Interviewer: What surface does this nanobody cover on its target, a DUF3055 domain-containing protein from Paenibacillaceae?

Target sequence: MFEHLYDEAEQANVNFIGCISERARYDFSIIYSKHFFGKPLVVCMQTGRSGVVGVEDLDNVDYIQNMFHITDSKIGEDLAALLKLRISGVGMTDQY

Starting nanobody: DVQLVESGGGLVQPGGSLRLSCAASGFTSSIKVMGWFRQAPGKEREFIGAINLGGGMPYYAVSEKGRFTISRDNSKNTLYLQMNSLRPEDTAVYYCAAKNPDDGVIDPEDYDYWGQGTLVTVSS

A model of the two together, with the target as the first chain:
């Protein structure tokens, strides 16, 4: 039997970024919520994988590849860089 | 192993519509992504769109400009490609393809399983 720890709703900022190359298409939702303590939840729409991602995490390409199941290291590098620009330029930078 | 069989190709007039089907059979638990490609005569194989079978949304090549829609029938292990507003430049052999990695790679070389193709001819 499960008990509630919380059951609430909030209004949140969500950013979407779609990117495509000759080799791959990736779309990400970037969700800012009080539940994530200043790091957005990032959802990869192609893989269905998600994780809470801070700017420092994006310097570790292997970590990003494992989180989103990105198997090509060059694609991983490119996506980490794109996510870093988006995340550092929006909510995370403005809040801290 | 996995077998993919396309159907629904044929001759259609410009402006018309056509729905392609791809039936997957065999060891289908080994695949995570299914997609559509096409190859016009003398051209390289071109990505059209794909879907993650784990409940993801379909995604497409930008060039199709909203004319094509991918859907699936979960109960029949079947992928569909609805093509609307067809043009002569859509004439090609259309291929169903599948792969195990559930990533966003759209390069044909990373797809493991391929159907034989179904010909679509758009002509007056």
């Amino acid at each position: 039997m499960f008990e509630h720890l919380y059951d609430e709703a909030e209004q949140a900022n969500v950013n979407f970024i779609g990117c495509i190359s000759e080799r791959a298409r990736y779309d990400f939702s970037i969700i800012y919520s009080k539940h994530f303590f200043g790091k957005p939840l990032v959802v990869c729409m192609q893989t269905g994988r998600s994780g809470v991602v801070g700017v420092e995490d994006l310097d570790n390409v292997d970590y990003i590849q494992n989180m989103f199941h990105i198997t090509d290291s060059k694609i991983g590098e490119d996506l980490a860089a794109l996510l870093k620009l988006r995340i550092s330029g929006v909510g995370m930078t403005d809040q801290y | 192993d996995v077998q993919l069989v396309e159907s629904g190709g044929g001759l259609v007039q410009p402006g018309g519509s056509l729905r392609l089907s791809c039936a997957a059979s065999g060891f289908t638990s080994s695949i995570k992504v299914m997609g559509w490609f096409r190859q016009a005569p003398g051209k390289e194989r071109e990505f059209i769109g794909a879907i993650n079978l784990g409940g993801g949304m379909p995604y497409y090549a930008v060039s199709e400009k909203g004319r094509f829609t991918i859907s699936r029938d979960n109960s029949k292990n079947t992928l569909y490609l609805q093509m609307n507003s067809l043009r002569p430049e859509d004439t090609a052999v259309y291929y169903c393809a599948a792969k195990n990695p559930d990533d966003g790679v759209i390069d044909p070389e990373d797809y493991d399983y391929w159907g034989q193709g179904t010909l679509v001819t758009v002509s007056s």

Designer: It covers strand residues I20, R25, Y26 and R49 of the target, and loops around R23, Q46 and T71, mainly using CDR2 and CDR3. Numbering runs sequentially along each chain, without an antibody scheme. The structures are models, and their binding effects are computed rather than measured.

Interviewer: Does I to V at position 106 make it a weaker binder?

Designer: Yes, it is predicted to be weaker. In CDR3, I106 rests against target E22, R23 and A24, with a backbone hydrogen bond to R23. Valine is one carbon smaller and may fill that space less well, though the mutant has no reliable pose. The starting design stays the parent, the best so far, on which each change is made.

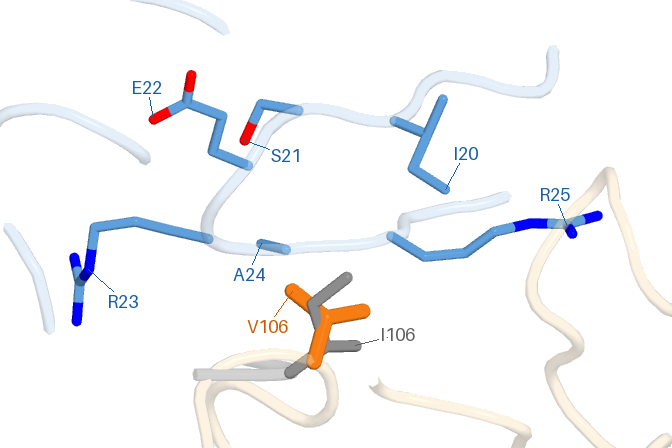
I to V at position 106, overlaid on the parent's pose near target E22, R23 and A24, with the old side chain gray, the new one orange and target residues blue. Throughout, dashed lines are the polar contacts of just the one model drawn; the text follows the consensus of the predictions, so the two can differ.

Interviewer: Is Y to Q at position 59 a gain or a loss for binding?

Designer: A predicted loss. Y59 in CDR2 lies against target R25 and Q46. The mutant cannot be placed with confidence, but glutamine plausibly lacks the flat surface a ring offers those long side chains.

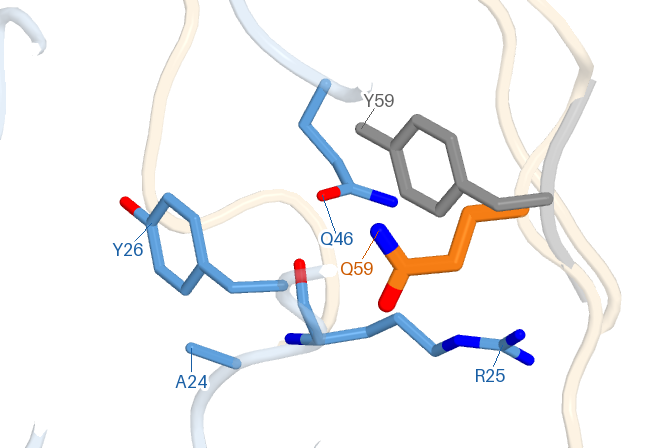
Y to Q at position 59, overlaid on the parent's pose near target R25 and Q46.

Interviewer: Is I to W at position 106 harmful or helpful to the complex?

Designer: Harmful, by prediction, and the mutant's pose is uncertain. Since both a smaller and a larger side chain lose, I infer that target E22 to A24 suits isoleucine's shape in particular.

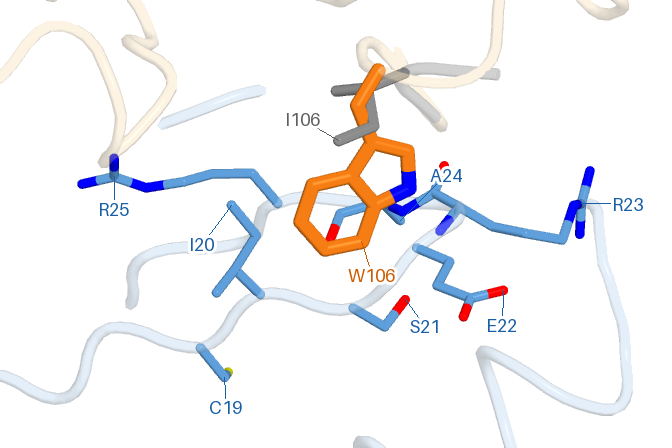
W in place of I at position 106, overlaid on the parent's pose beside target C19 to R25.

Interviewer: Does Y to S at position 59 lose or gain affinity relative to the parent?

Designer: It loses predicted affinity. No dependable pose emerges, but serine is probably too short to replace tyrosine against target R25 and Q46. Like glutamine, it offers polarity without a ring.

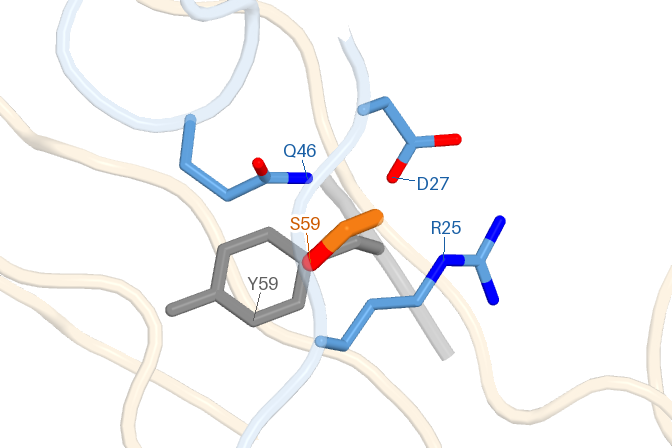
Y to S at position 59, with target R25, D27 and Q46.

Interviewer: Do N to F at position 52 and V to K at position 105 together weaken the binder?

Designer: Yes, it is expected to bind more weakly. N52 in CDR2 touches target Q46 and hydrogen-bonds to its backbone, a bond phenylalanine's side chain cannot make. V105 in CDR3 only grazes target R23, A24, Y26 and I75. With two changes and no trustworthy pose, neither can be singled out.

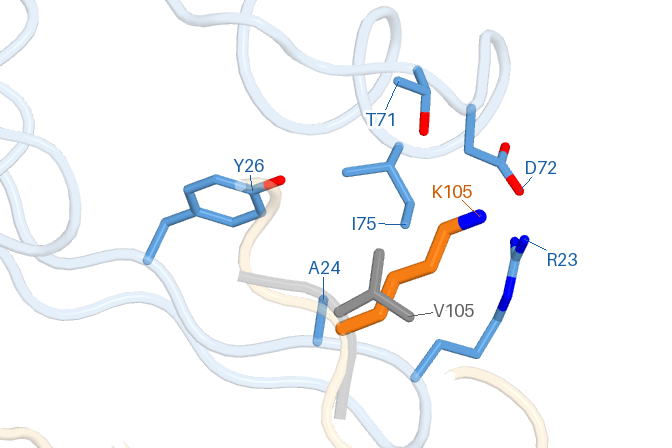
V to K at position 105, with target R23, A24, T71 and I75.

Interviewer: Is V to G at position 105 a gain or a loss?

Designer: Seemingly a loss in computed binding, so the parent is still the starting design. Valine's faint contacts hardly explain it, and the mutant's placement is unclear. Glycine may leave the loop too flexible.

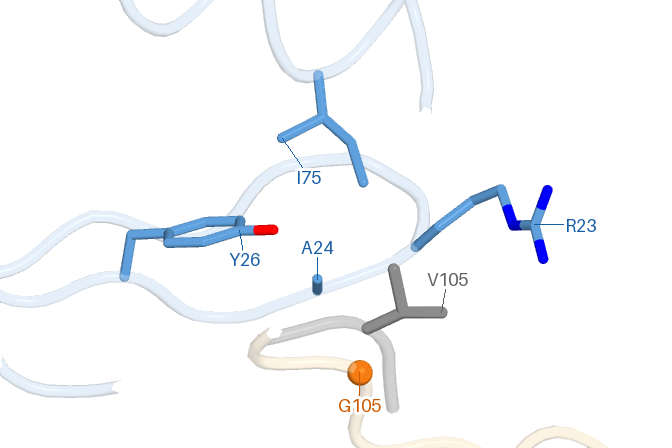
V to G at position 105, with target R23, A24, Y26 and I75.

Interviewer: Is G to N at position 104, with D to T at position 107, harmful or helpful?

Designer: Helpful in the predictions, and this mutant becomes the parent. In CDR3, N104 keeps glycine's backbone pairing with target R25 but not its bond to Y26. It adds hydrogen bonds to the R25 backbone and to Q46, and nestles against Y26 and Q46. Binder T107 trades a salt bridge with target R23 for a hydrogen bond and close contact. This mutant alone cannot divide the credit.

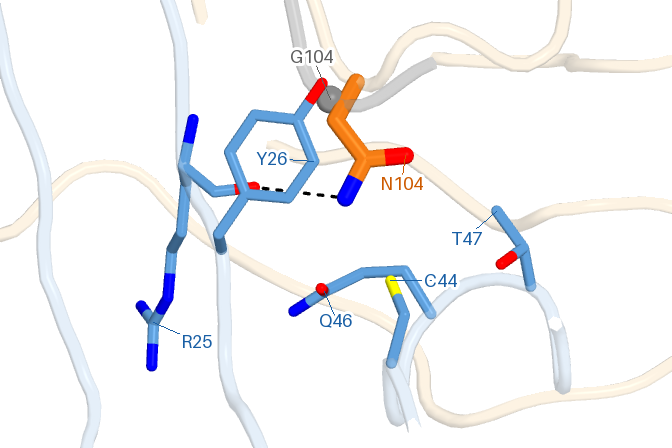
G to N at position 104, with target R25, Y26 and Q46.

Interviewer: Does V to N at position 105 lose or gain affinity?

Designer: It gains modelled affinity and is carried forward. The parent's valine leans on target R23, whereas asparagine hydrogen-bonds to target T71, which binder D103 now also presses against. Engaging T71 apparently outweighs losing two links to target R23, the hydrogen bond from binder T107 and the salt bridge from binder D110.

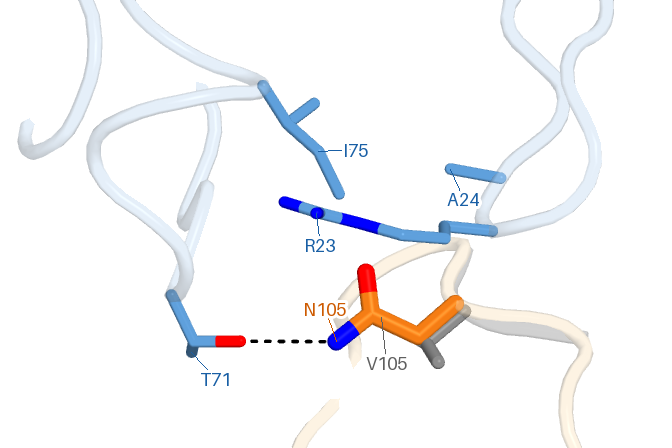
V to N at position 105, with target R23 and T71.

Interviewer: Do M to Y at position 57 and N to L at position 105 make a weaker binder?

Designer: Yes, weaker as modelled, so neither is kept. In CDR2, Y57 retains methionine's backbone bond and contact with target M45 but loses D27. Binder L105 touches target R23 instead of bonding to T71, and binder D103 lets go of T71 too. Those losses may outweigh the return of binder D110's salt bridge, but the two changes are confounded.

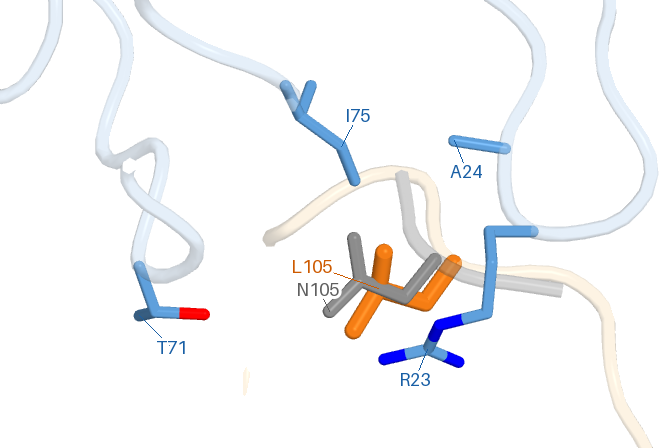
N to L at position 105, with target R23 and T71.

Interviewer: Is N to Y at position 105 a gain or a loss?

Designer: A predicted gain, giving a new parent. Tyrosine keeps a hydrogen bond to target T71, adds others to the backbone of T71 and D72, and lies against R23, A24 and I75. A ring tipped with a hydroxyl seems to serve both the nonpolar surface and the polar loop. Binder D110 regains its salt bridge to target R23, while binder D102 loses its links to target R49 and H69.

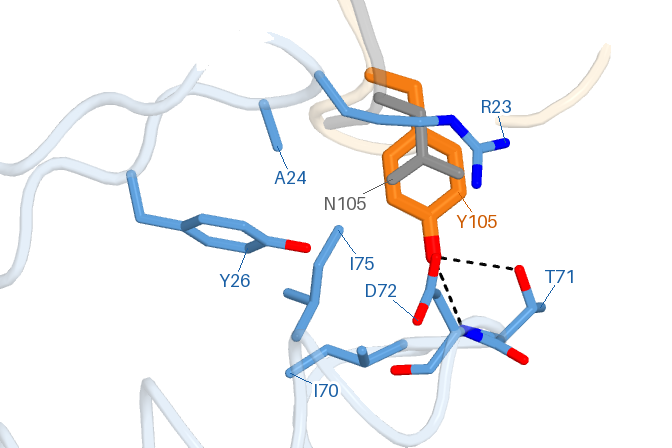
N to Y at position 105, with target R23, A24, T71, D72 and I75.

Interviewer: Is G to F at position 56, with D to F at position 102, harmful or helpful?

Designer: Very harmful, the predictions say. G56 in CDR2 merely brushes target M45 and Q46, while F56 contacts V43, M45 and G48 and takes over binder M57's backbone bond to target M45. In CDR3, F102 still touches target T47 and adds a backbone bond to R49. These contacts don't explain so large a loss, or show which change causes it.

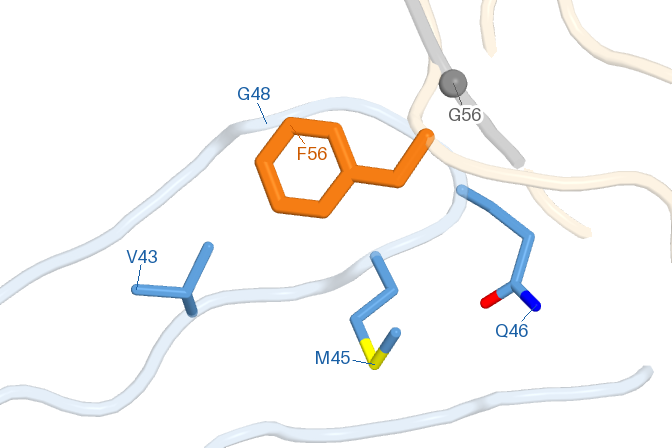
G to F at position 56, with target V43, M45 and G48.

Interviewer: Does N to F at position 104 lose or gain affinity?

Designer: It loses a great deal of predicted affinity. Phenylalanine keeps the backbone pairing with target R25 and contacts Y26, C44, Q46 and I70, but gives up asparagine's side-chain hydrogen bonds to R25 and Q46. Binder I106 also slips off target E22. Added bulk seems a poor substitute for those polar bonds.

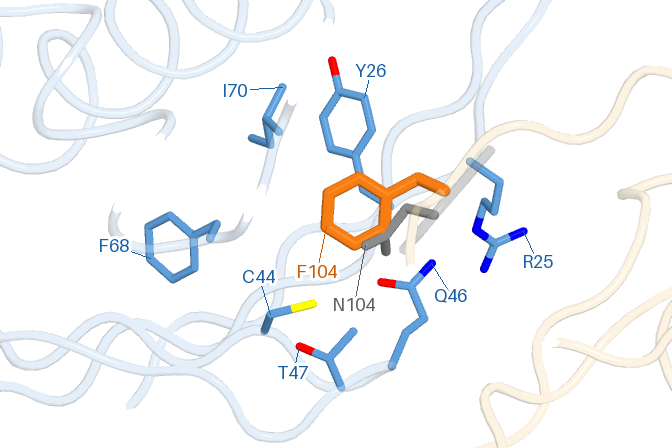
N to F at position 104, with target R25, Y26, C44, Q46 and I70.

Interviewer: Does D to N at position 102 weaken the binder?

Designer: No, predicted binding is about equal, and the parent stays. Asparagine keeps the contact with target T47 and bonds to its backbone, while its own backbone bonds to target R49. Those bonds bring no clear benefit, and the negative charge looks dispensable in this parent.

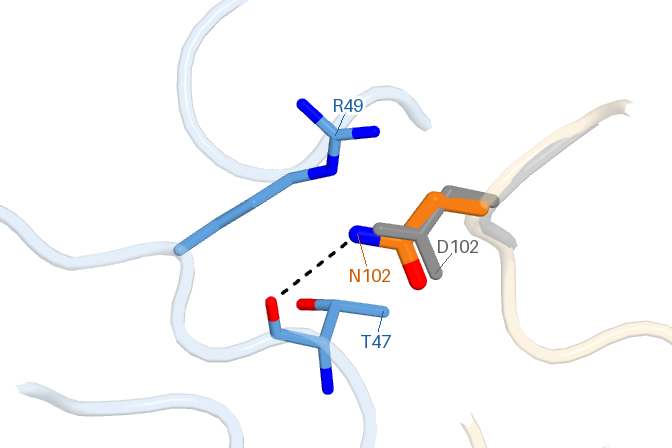
D to N at position 102, with target T47 and R49.

Interviewer: Is G to N at position 56 a gain or a loss?

Designer: Seemingly neither; it computes as a wash and is not kept. Glycine scarcely reaches the target, and asparagine finds no lasting partner. Binder M57 gains contact with target D27 but loses its backbone bond to M45, perhaps an even trade.

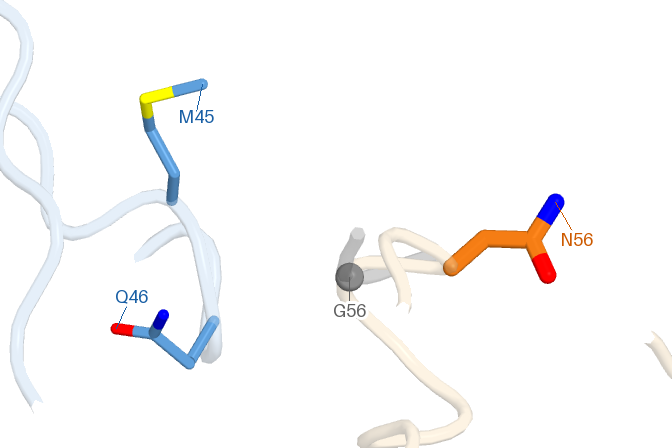
G to N at position 56, with target M45 and Q46.

Interviewer: Is T to D at position 107 harmful or helpful?

Designer: Harmful, as computed. Restoring aspartate replaces threonine's close contact with target R23 by a salt bridge. This isolates one of the earlier paired changes and favors threonine in this parent. Binder D110 already pairs with that arginine, so a second acid may add little.

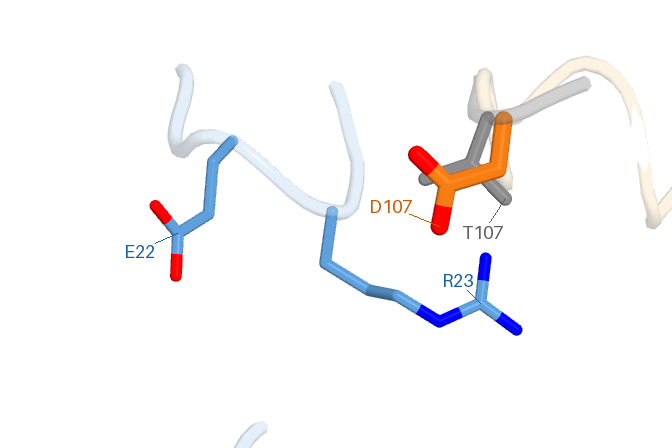
T to D at position 107, with target E22 and R23.

Interviewer: Does Y to L at position 105 lose or gain affinity?

Designer: It is expected to lose affinity. Leucine keeps contact with target R23 but gives up A24, I75 and the hydrogen bonds to T71 and D72. Binder D102 recovers its salt bridge with target R49, apparently too little to replace tyrosine's reach and hydroxyl.

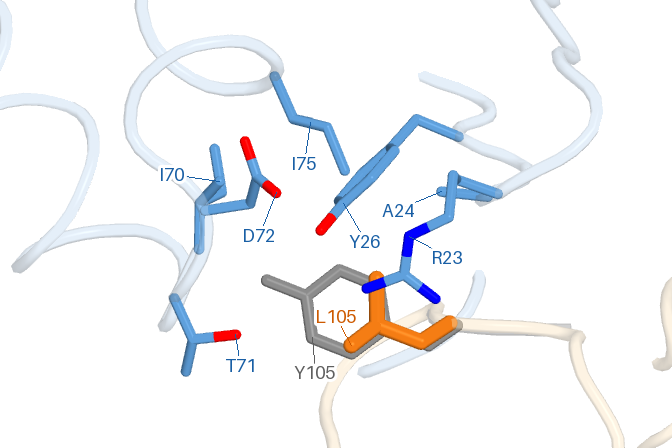
Y to L at position 105, with target R23, A24, T71, D72 and I75.

Interviewer: Which design comes out best overall?

Designer: The one carrying G to N at position 104, V to Y at position 105 and D to T at position 107. It is predicted to bind far better than the start, with a confidently modelled interface.

Its sequence: DVQLVESGGGLVQPGGSLRLSCAASGFTSSIKVMGWFRQAPGKEREFIGAINLGGGMPYYAVSEKGRFTISRDNSKNTLYLQMNSLRPEDTAVYYCAAKNPDDNYITPEDYDYWGQGTLVTVSS

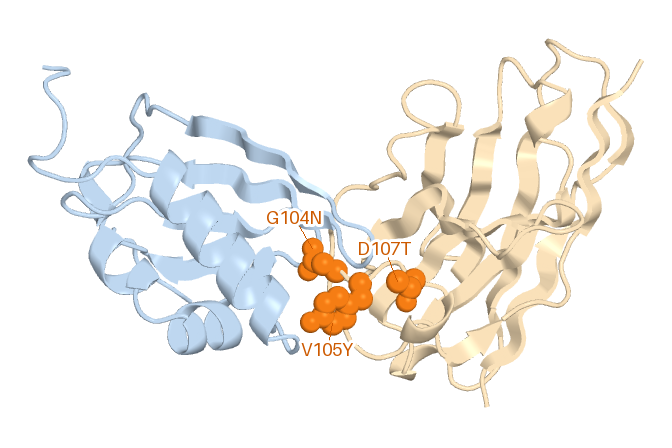
The whole final complex, with the target pale blue, the binder pale orange and the side chains that differ from the start as orange spheres.

Interviewer: What does this target want from a binder?

Designer: The predictions favor a CDR3 that pairs its backbone with target R23 and R25. Along it, they favor a small amide at 104 to bond with target R25 and Q46, tyrosine at 105 to reach T71, D72 and I75, and isoleucine at 106 against I20 and E22 to A24. Threonine suits 107, with binder D110 supplying the charge for target R23. In CDR2, they favor an aromatic ring at 59 over target R25 and Q46, alongside binder N52 on target Q46 and binder M57 on target M45.

They disfavor shrinking or enlarging 106, losing the ring at 59, phenylalanine at 104, glycine or leucine at 105, aspartate at 107, and phenylalanines at 56 and 102 together. An extra contact or salt bridge does not by itself promise better predicted binding.